# Nanobody side chains at a cupin surface

This site on the cupin target posed a mixed chemical problem. Its strands carried hydrophobic side chains, while the surrounding loops mingled aromatic rings with acids, lysines and exposed backbone. A binder had to cover the greasy parts without leaving buried polar groups short of partners.

Target sequence: MIKVINFKEKLNKVKDHWSPKIIADFNNHDIKLVKVKGEFILHKHDKTDEVFIILEGVLKIKFKDKIQIINKGEMIVIPHGENHKPFCDEECKILIIERKNTFNTGNEFNDLTSPNDIWI

Starting nanobody (VHH): QVQLVESGGGVVQPGRSLRLSCAASGFTFSRYLMGWYRQAPGKQRELVAYIDAGGDITRYADSVKGRFTISRDNSKNTMYLQMNSLKPEDTAVYYCARINSWYGVVQYWGQGTQVTVSS

Modelled complex:
């Protein structure tokens, strides 16, 4: 069924921090929402690019040589294989676009499925 | 500062049960995916189970499905692992973990609690 997706409604269902939830898919990609606060340790390599679109708040991402600041209404594409550390002082709400069934690390996860495949 | 403190380990006979607890402090417990890991002597640390922030979604390693139950009480900042029908191969140090599922990594570990199942 074709539905209009309201981000605010979907974000109200996101209770976790650092735990993306799928809200739609198109072709071989997932569209996800995540809430984040604080900092994350160094991200491992993966095989696919990721798109981050900031819906609320400010996200900072530490790369090898610099920190990028992404404000509400802005986006960034993280190329595959690029090490990065996202962090933020206040809660940030992010729309993610990435290929289906990707691990978000450079190493394969064990047989347990990452919770990032959860629909809301 | 983030702290995760496990308790409830011990020595038990095969077929018996134990319940592990993980007391969390220093962060908003109700906002984080949590998990139990274990490390047997000479082996790598492995994921046993995880539970989402709301307690609605759980996942288990195949080796423990049907025997172990993960749960949490957000009002007490505590996560639990009910371990039934224990086997000698469940012998390990069990670790509480705060997981970042976006990147599939453990951000903080507890000190661990020893579970020994001996015949």
């Amino acid at each position: 069924m074709i539905k209009v997706i309201n981000f605010k409604e979907k974000l109200n269902k996101v209770k976790d921090h650092w735990s993306p939830k799928i809200i739609a898919d198109f072709n071989n990609h997932d569209i996800k929402l995540v809430k984040v606060k604080g900092e994350f340790i160094l991200h491992k390599h993966d095989k696919t690019d990721e798109v981050f679109i900031i819906l609320e708040g400010v996200l900072k991402i530490k790369f090898k040589d610099k920190i990028q600041i992404i404000n509400k209404g802005e986006m960034i594409v993280i190329p595959h294989g690029e090490n990065h550390k996202p962090f933020c002082d206040e809660e940030c709400k992010i729309l993610i676009i990435e290929r289906k069934n990707t691990f978000n690390t450079g190493n394969e996860f064990n047989d347990l499925t990452s919770p990032n495949d959860i629909w809301i | 500062q983030v702290q995760l403190v496990e308790s409830g380990g011990g020595v038990v006979q095969p077929g018996r049960s134990l319940r592990l607890s993980c007391a969390a402090s220093g962060f908003t417990f109700s906002r984080y995916l949590m998990g139990w890991y274990r490390q047997a002597p000479g082996k790598q640390r492995e994921l046993v189970a995880y539970i989402d922030a709301g307690g609605d979604i759980t996942r288990y390693a195949d080796s423990v499905k049907g025997r172990f139950t993960i749960s949490r009480d957000n009002s007490k900042n505590t996560m639990y692992l009910q371990m039934n029908s224990l086997k000698p191969e469940d012998t390990a140090v069990y670790y509480c973990a705060r997981i970042n599922s976006w990147y599939g990594v453990v951000q903080y570990w507890g000190q661990g609690t020893q579970v020994t199942v001996s015949s």

All structures and outcomes here were computed from predicted interfaces, and none was measured. Numbering is sequential along each chain and follows no antibody scheme. Each mutant was made by editing the baseline, the best binder design up to that point, and was compared with it.

## 1. A53→G

By the model's reckoning, the A53→G mutant was a stronger binder than the baseline. In CDR2, alanine had rested against target D16 and hydrogen-bonded to it through the backbone. Glycine kept the bond without the methyl group, perhaps letting the loop settle more easily, and binder Y50 and I99 gained contacts with target I118 and P115, respectively. The edit was carried forward.

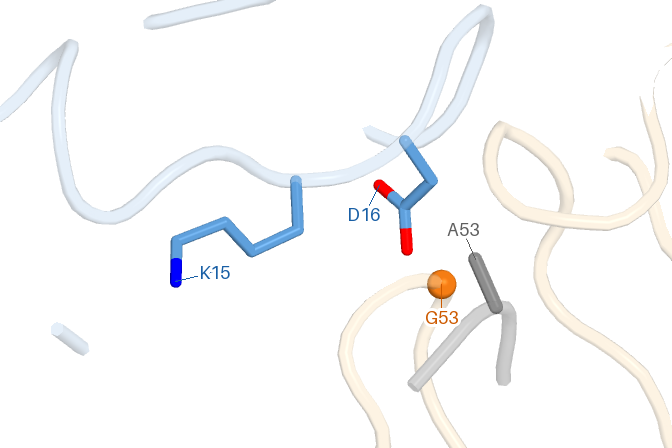
A53→G beside target K15 and D16, with the old side chain in gray, the new in orange and target residues in blue. Only one of the repeated predictions is pictured each time, with dashes for its possible hydrogen bonds; the text goes by what most predictions agree on, which may be fewer bonds.

## 2. S30→M and W102→H

The mutant with S30→M and W102→H lost heavily to the baseline on predicted affinity. S30 in CDR1 had only grazed target K15, whereas W102 in CDR3 had nestled among target W18, P20, V34, V36, F52 and I96. The mutant could not be placed reliably. A smaller, more polar ring in that hydrophobic pocket was the likelier cause, though neither edit was tested alone.

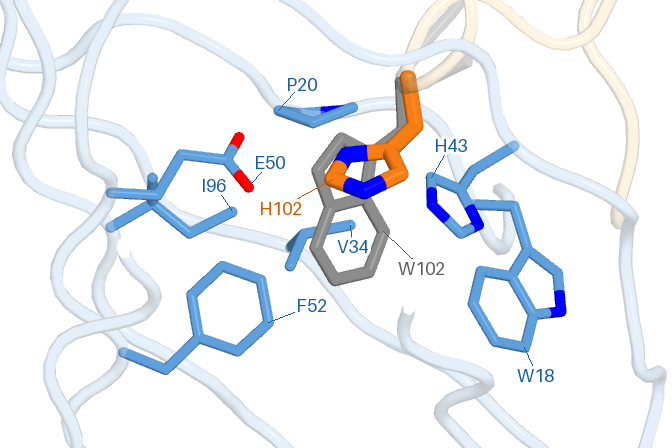
W102→H with target W18, P20, V34, F52 and I96.

## 3. Y103→G and V105→I

With Y103→G and V105→I in CDR3, the binder's computed affinity held about steady. Glycine gave up the tyrosine's contacts with target I41 and H43, and isoleucine, like valine, only brushed target S114. The ring apparently contributed little in this pose, or its loss was offset. Neither edit was kept.

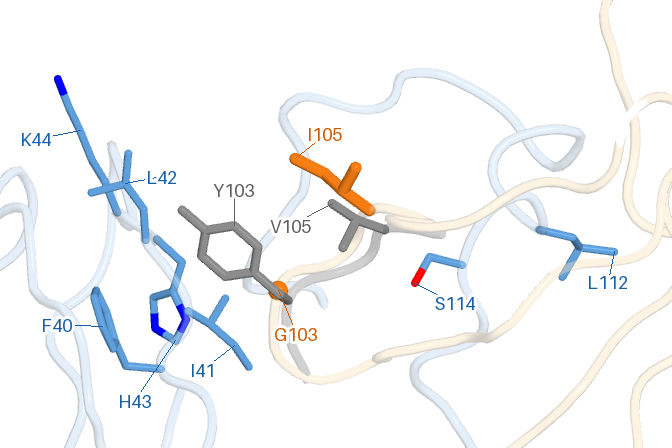
Y103→G and V105→I with target F40, I41, H43 and S114.

## 4. D52→A and Q107→H

Together, D52→A and Q107→H were a large loss for predicted binding. D52 in CDR2 had sat near the like charge of target D16, and Q107 in CDR3 had made no consistent contact. Removing a repulsion might have been expected to help, so the old contacts did not explain the result, and the mutant yielded no dependable structure to inspect.

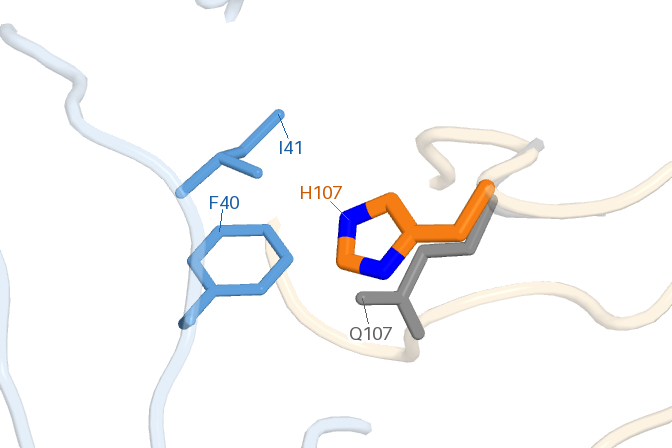
Q107→H, laid onto the earlier design's pose, near target F40 and I41.

## 5. S101→G and G104→N

S101→G and G104→N were predicted to leave the nanobody a better binder than the baseline. Within CDR3, G104 had scarcely reached target S114, but asparagine lay against target P115 and N116 and hydrogen-bonded to the latter, including its backbone. G101 kept the backbone bond to target W18 and bonded to target S19 through its own backbone.

The binder shifted, bringing its L47 and Y50 onto target L112. An amide suits a loop with exposed polar groups, which plausibly explained the gain, although the two edits were not separated. Both entered the baseline.

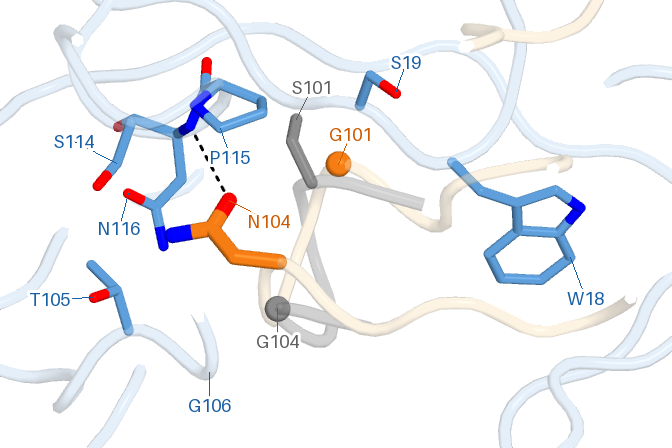
S101→G and G104→N with target W18, S19, P115 and N116.

## 6. L33→K and Y103→I

In the mutant with L33→K and Y103→I, modelled recognition of the target was far poorer. L33 in CDR1 had covered target P115, while lysine only skimmed target D16 and S19. Binder Y103 had by now spread across target F40, L42, H43, H45 and F103, whereas isoleucine reached target F40 and N104. The pose moved, and binder D56 lost its salt bridge to target K15. Either loss of nonpolar packing could have contributed.

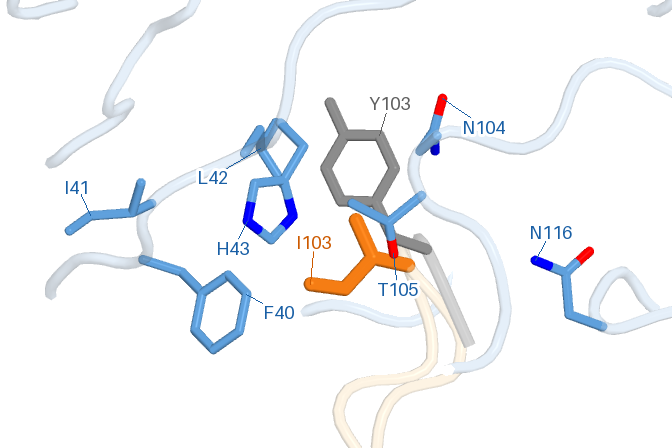
Y103→I with target F40, L42, H43 and N104.

## 7. R31→E and L33→N

The model rated the mutant with R31→E and L33→N a weaker binder than the baseline. Glutamate kept the CDR1 contacts with target H17, but lost arginine's hydrogen bond to the backbone of target K15, along with its like-charge approach to target K35. Asparagine abandoned target P115, and binder Y50 lost contacts with target L112 and T113 as the pose changed. As with lysine, a polar residue at position 33 seemed a poor partner for a proline ring.

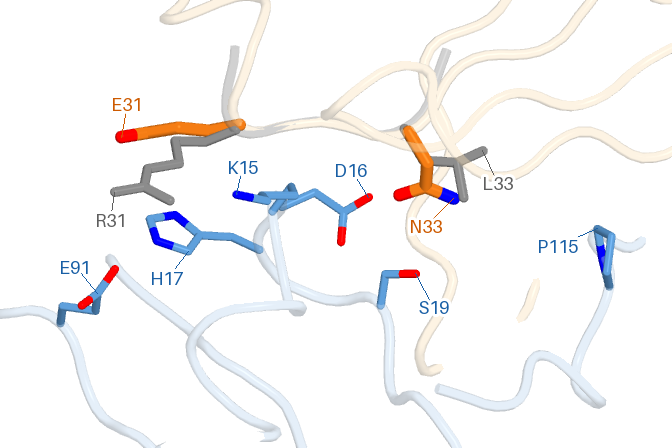
R31→E and L33→N with target K15, H17, S19 and P115.

## 8. G53→F

Against the baseline, the G53→F mutant lost on predicted affinity. Glycine had lain at the edge of target K15 and D16, and phenylalanine pressed against both while the binder shifted. More contact was no benefit here, probably because a bulky nonpolar ring crowded a charged loop.

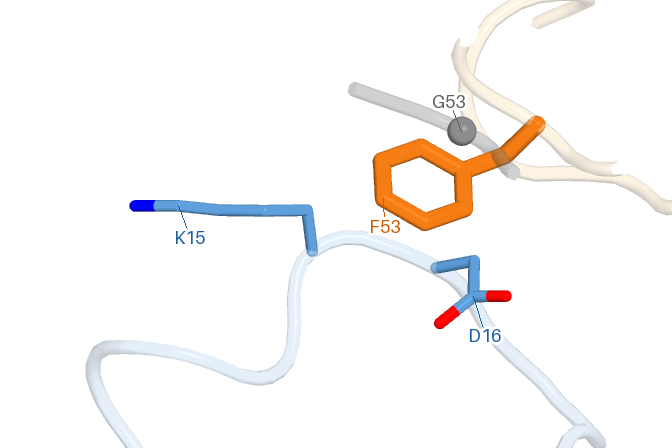
G53→F beside target K15 and D16.

## 9. Y103→G

When the binder was modified by Y103→G alone, its computed affinity fell. Packing against target F40, L42, H43, H45 and F103 gave way to a faint touch on target T105. The same edit had been tolerated in mutant 3, alongside V105→I and on an earlier baseline. The tyrosine had since acquired a broader, more aromatic footprint, which may have made it costlier to remove.

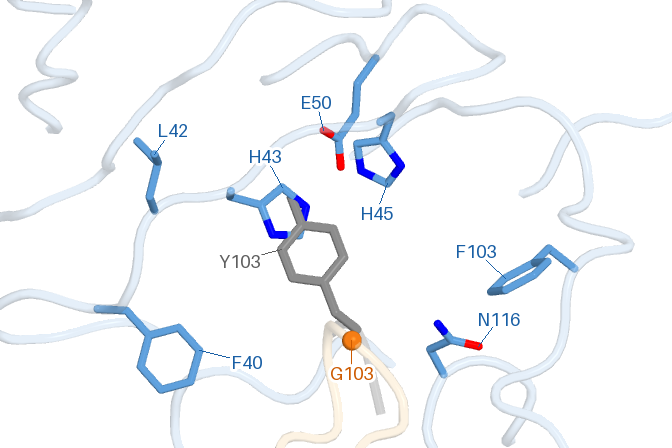
Y103→G with target F40, L42, H43, H45 and F103.

## 10. R31→D and Y32→F

The CDR1 pair R31→D and Y32→F was a gain for predicted binding. Aspartate preserved the backbone bond and packing with target H17. It gave up the bond to target K15 but removed a positive charge from beside target K35. Phenylalanine touched target W18 more lightly than tyrosine had, and binder Y103 gained target K44. Relief of repulsion was one possible reason, though neither edit was isolated. Both were carried forward.

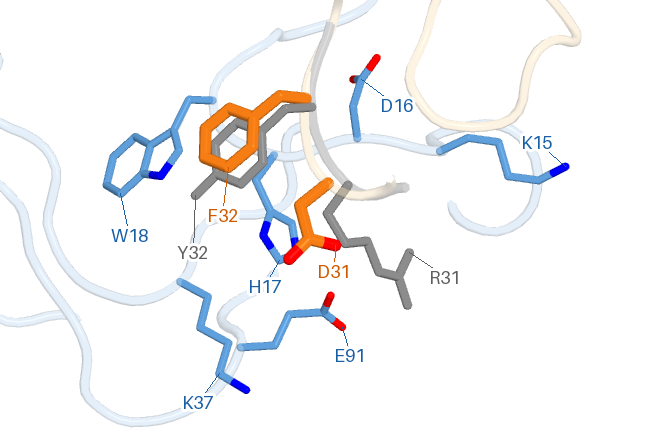
R31→D and Y32→F with target K15, D16, H17 and W18.

## 11. G53→N and N100→Y

G53→N and N100→Y were predicted to make a far poorer binder than the baseline. The G53 backbone had bonded to target D16, and N100 in CDR3 had leaned on target F40. No trustworthy pose emerged for the mutant. Both edits added bulk, so crowding was plausible, in keeping with glycine outranking alanine and phenylalanine at position 53.

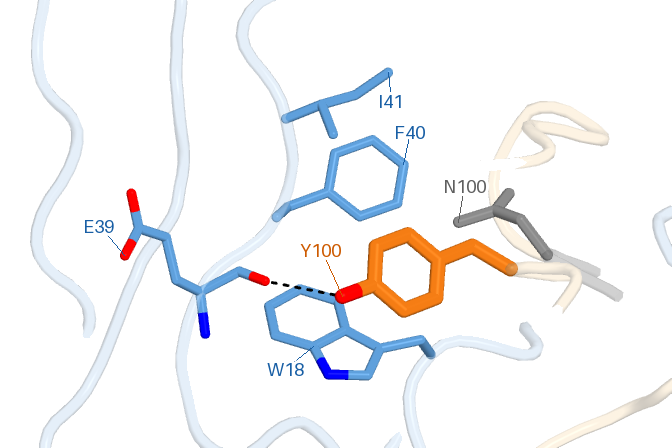
N100→Y with target W18, E39, F40 and I41.

## 12. D52→Q

In the D52→Q mutant, modelled recognition of the target was poorer. Glutamine removed the like charge beside target D16 but made only glancing contact with it and with target K13, K15 and K21. Those lysines suggested an explanation: their attraction to an aspartate may have outweighed the repulsion from one acid. That reading would also fit mutant 4.

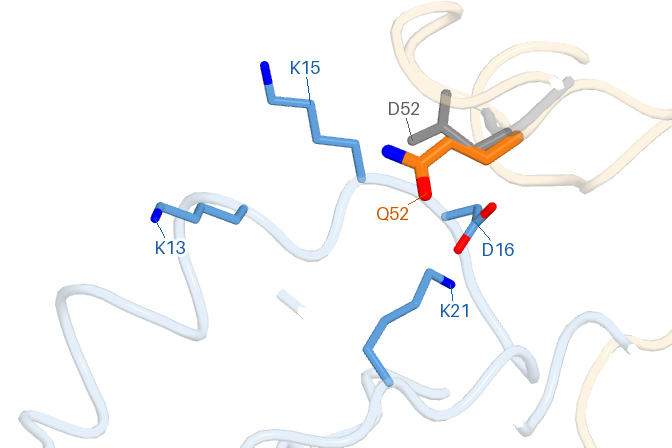
D52→Q with target K13, K15, D16 and K21.

## 13. G54→R and N104→S

With G54→R and N104→S, the binder's expected affinity fell sharply. In CDR2, arginine lay against target K15, which glycine had hardly reached, and the salt bridge from binder D56 to that lysine disappeared. Serine retained the hydrogen bonds to target N116 and the contact with target F109, but no longer met target P115. Either the added positive charge or the shorter side chain could have been responsible.

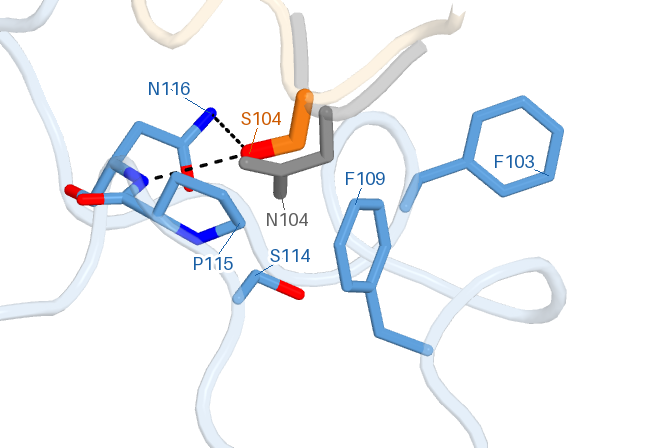
N104→S with target F109, P115 and N116.

## 14. G101→S and Y103→P

G101→S with Y103→P was a loss for computed binding. Serine added hydrogen bonds to the backbones of target W18 and P115. Proline traded the tyrosine's contacts with target L42, K44 and F103 for target I41, H43 and N104. As the pose shifted, binder L33 left target P115 and binder N100 left target F40. Proline's restricted backbone may have reshaped CDR3 at a cost the new bonds could not repay.

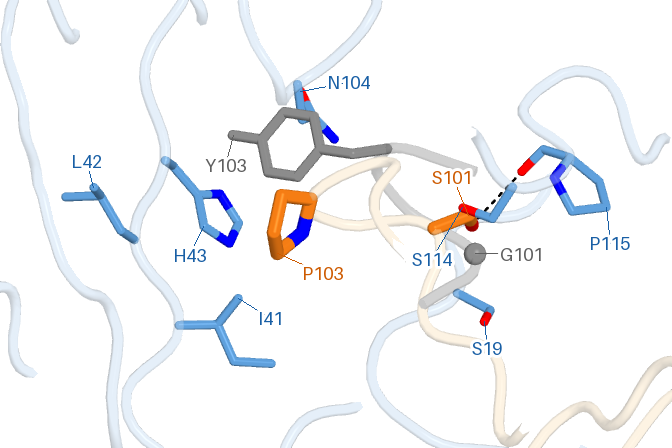
G101→S and Y103→P with target S19, I41, H43, N104 and P115.

## 15. D52→L and G54→R

D52→L and G54→R were predicted to leave a much poorer binder than the baseline. Leucine made contact with target D16 and I118, while arginine placed its charge beside target K15. As in mutant 13, binder D56 lost its salt bridge. Both edits made CDR2 more positive, which probably suited this lysine-rich patch badly.

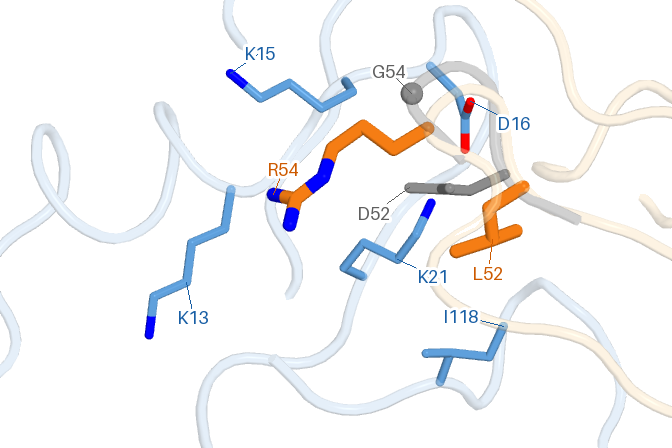
D52→L and G54→R with target K13, K15, D16, K21 and I118.

## 16. D31→S

In the D31→S mutant, predicted recognition of the target was essentially intact. Serine made the same backbone bond and packing with target H17, and binder F32 settled against target W18. A negative charge at position 31 therefore appeared unnecessary. The baseline was retained.

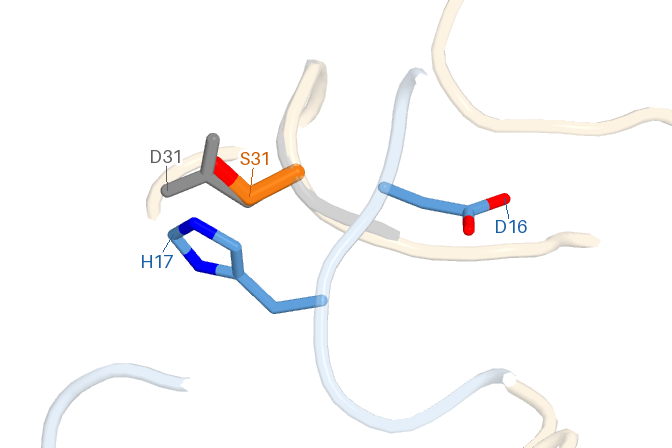
D31→S beside target D16 and H17.

## The resulting design

The best design overall was mutant 10, which carried R31→D, Y32→F, A53→G, S101→G and G104→N. It ranked far above the start in predicted binding, and its interface was modelled with confidence.

Final sequence: QVQLVESGGGVVQPGRSLRLSCAASGFTFSDFLMGWYRQAPGKQRELVAYIDGGGDITRYADSVKGRFTISRDNSKNTMYLQMNSLKPEDTAVYYCARINGWYNVVQYWGQGTQVTVSS

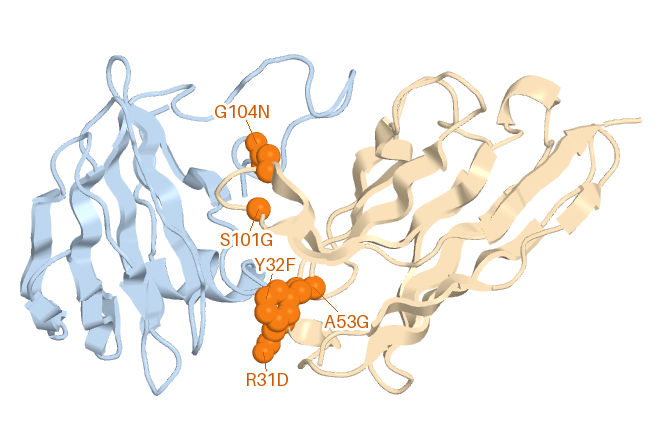
The whole final complex, with the target in pale blue, the binder in pale orange and side chains that differ from the start as orange spheres.

## What this target wanted

The predictions favored a CDR3 with tryptophan at 102, lodged among target W18, P20, V34, F52 and I96. Around it, they favored an aromatic ring at 103, and glycine at 101 paired with an asparagine at 104 that hydrogen-bonded to target N116. Binder L33, L47, Y50 and I57 supplied nonpolar cover for the target loop running from F109 to I118.

Near target K15, the predictions favored a compact, acidic CDR2, with aspartates at 52 and 56 and glycines at 53 and 54. Binder position 31 held target H17 about equally well with aspartate or serine.

The clearest changes to avoid, each tested alone, were bulk at 53, loss of the acid at 52 and removal of the ring at 103 once it was broadly packed. Paired edits also argued, less directly, against histidine at 102, polar residues at 33 and arginine at 54.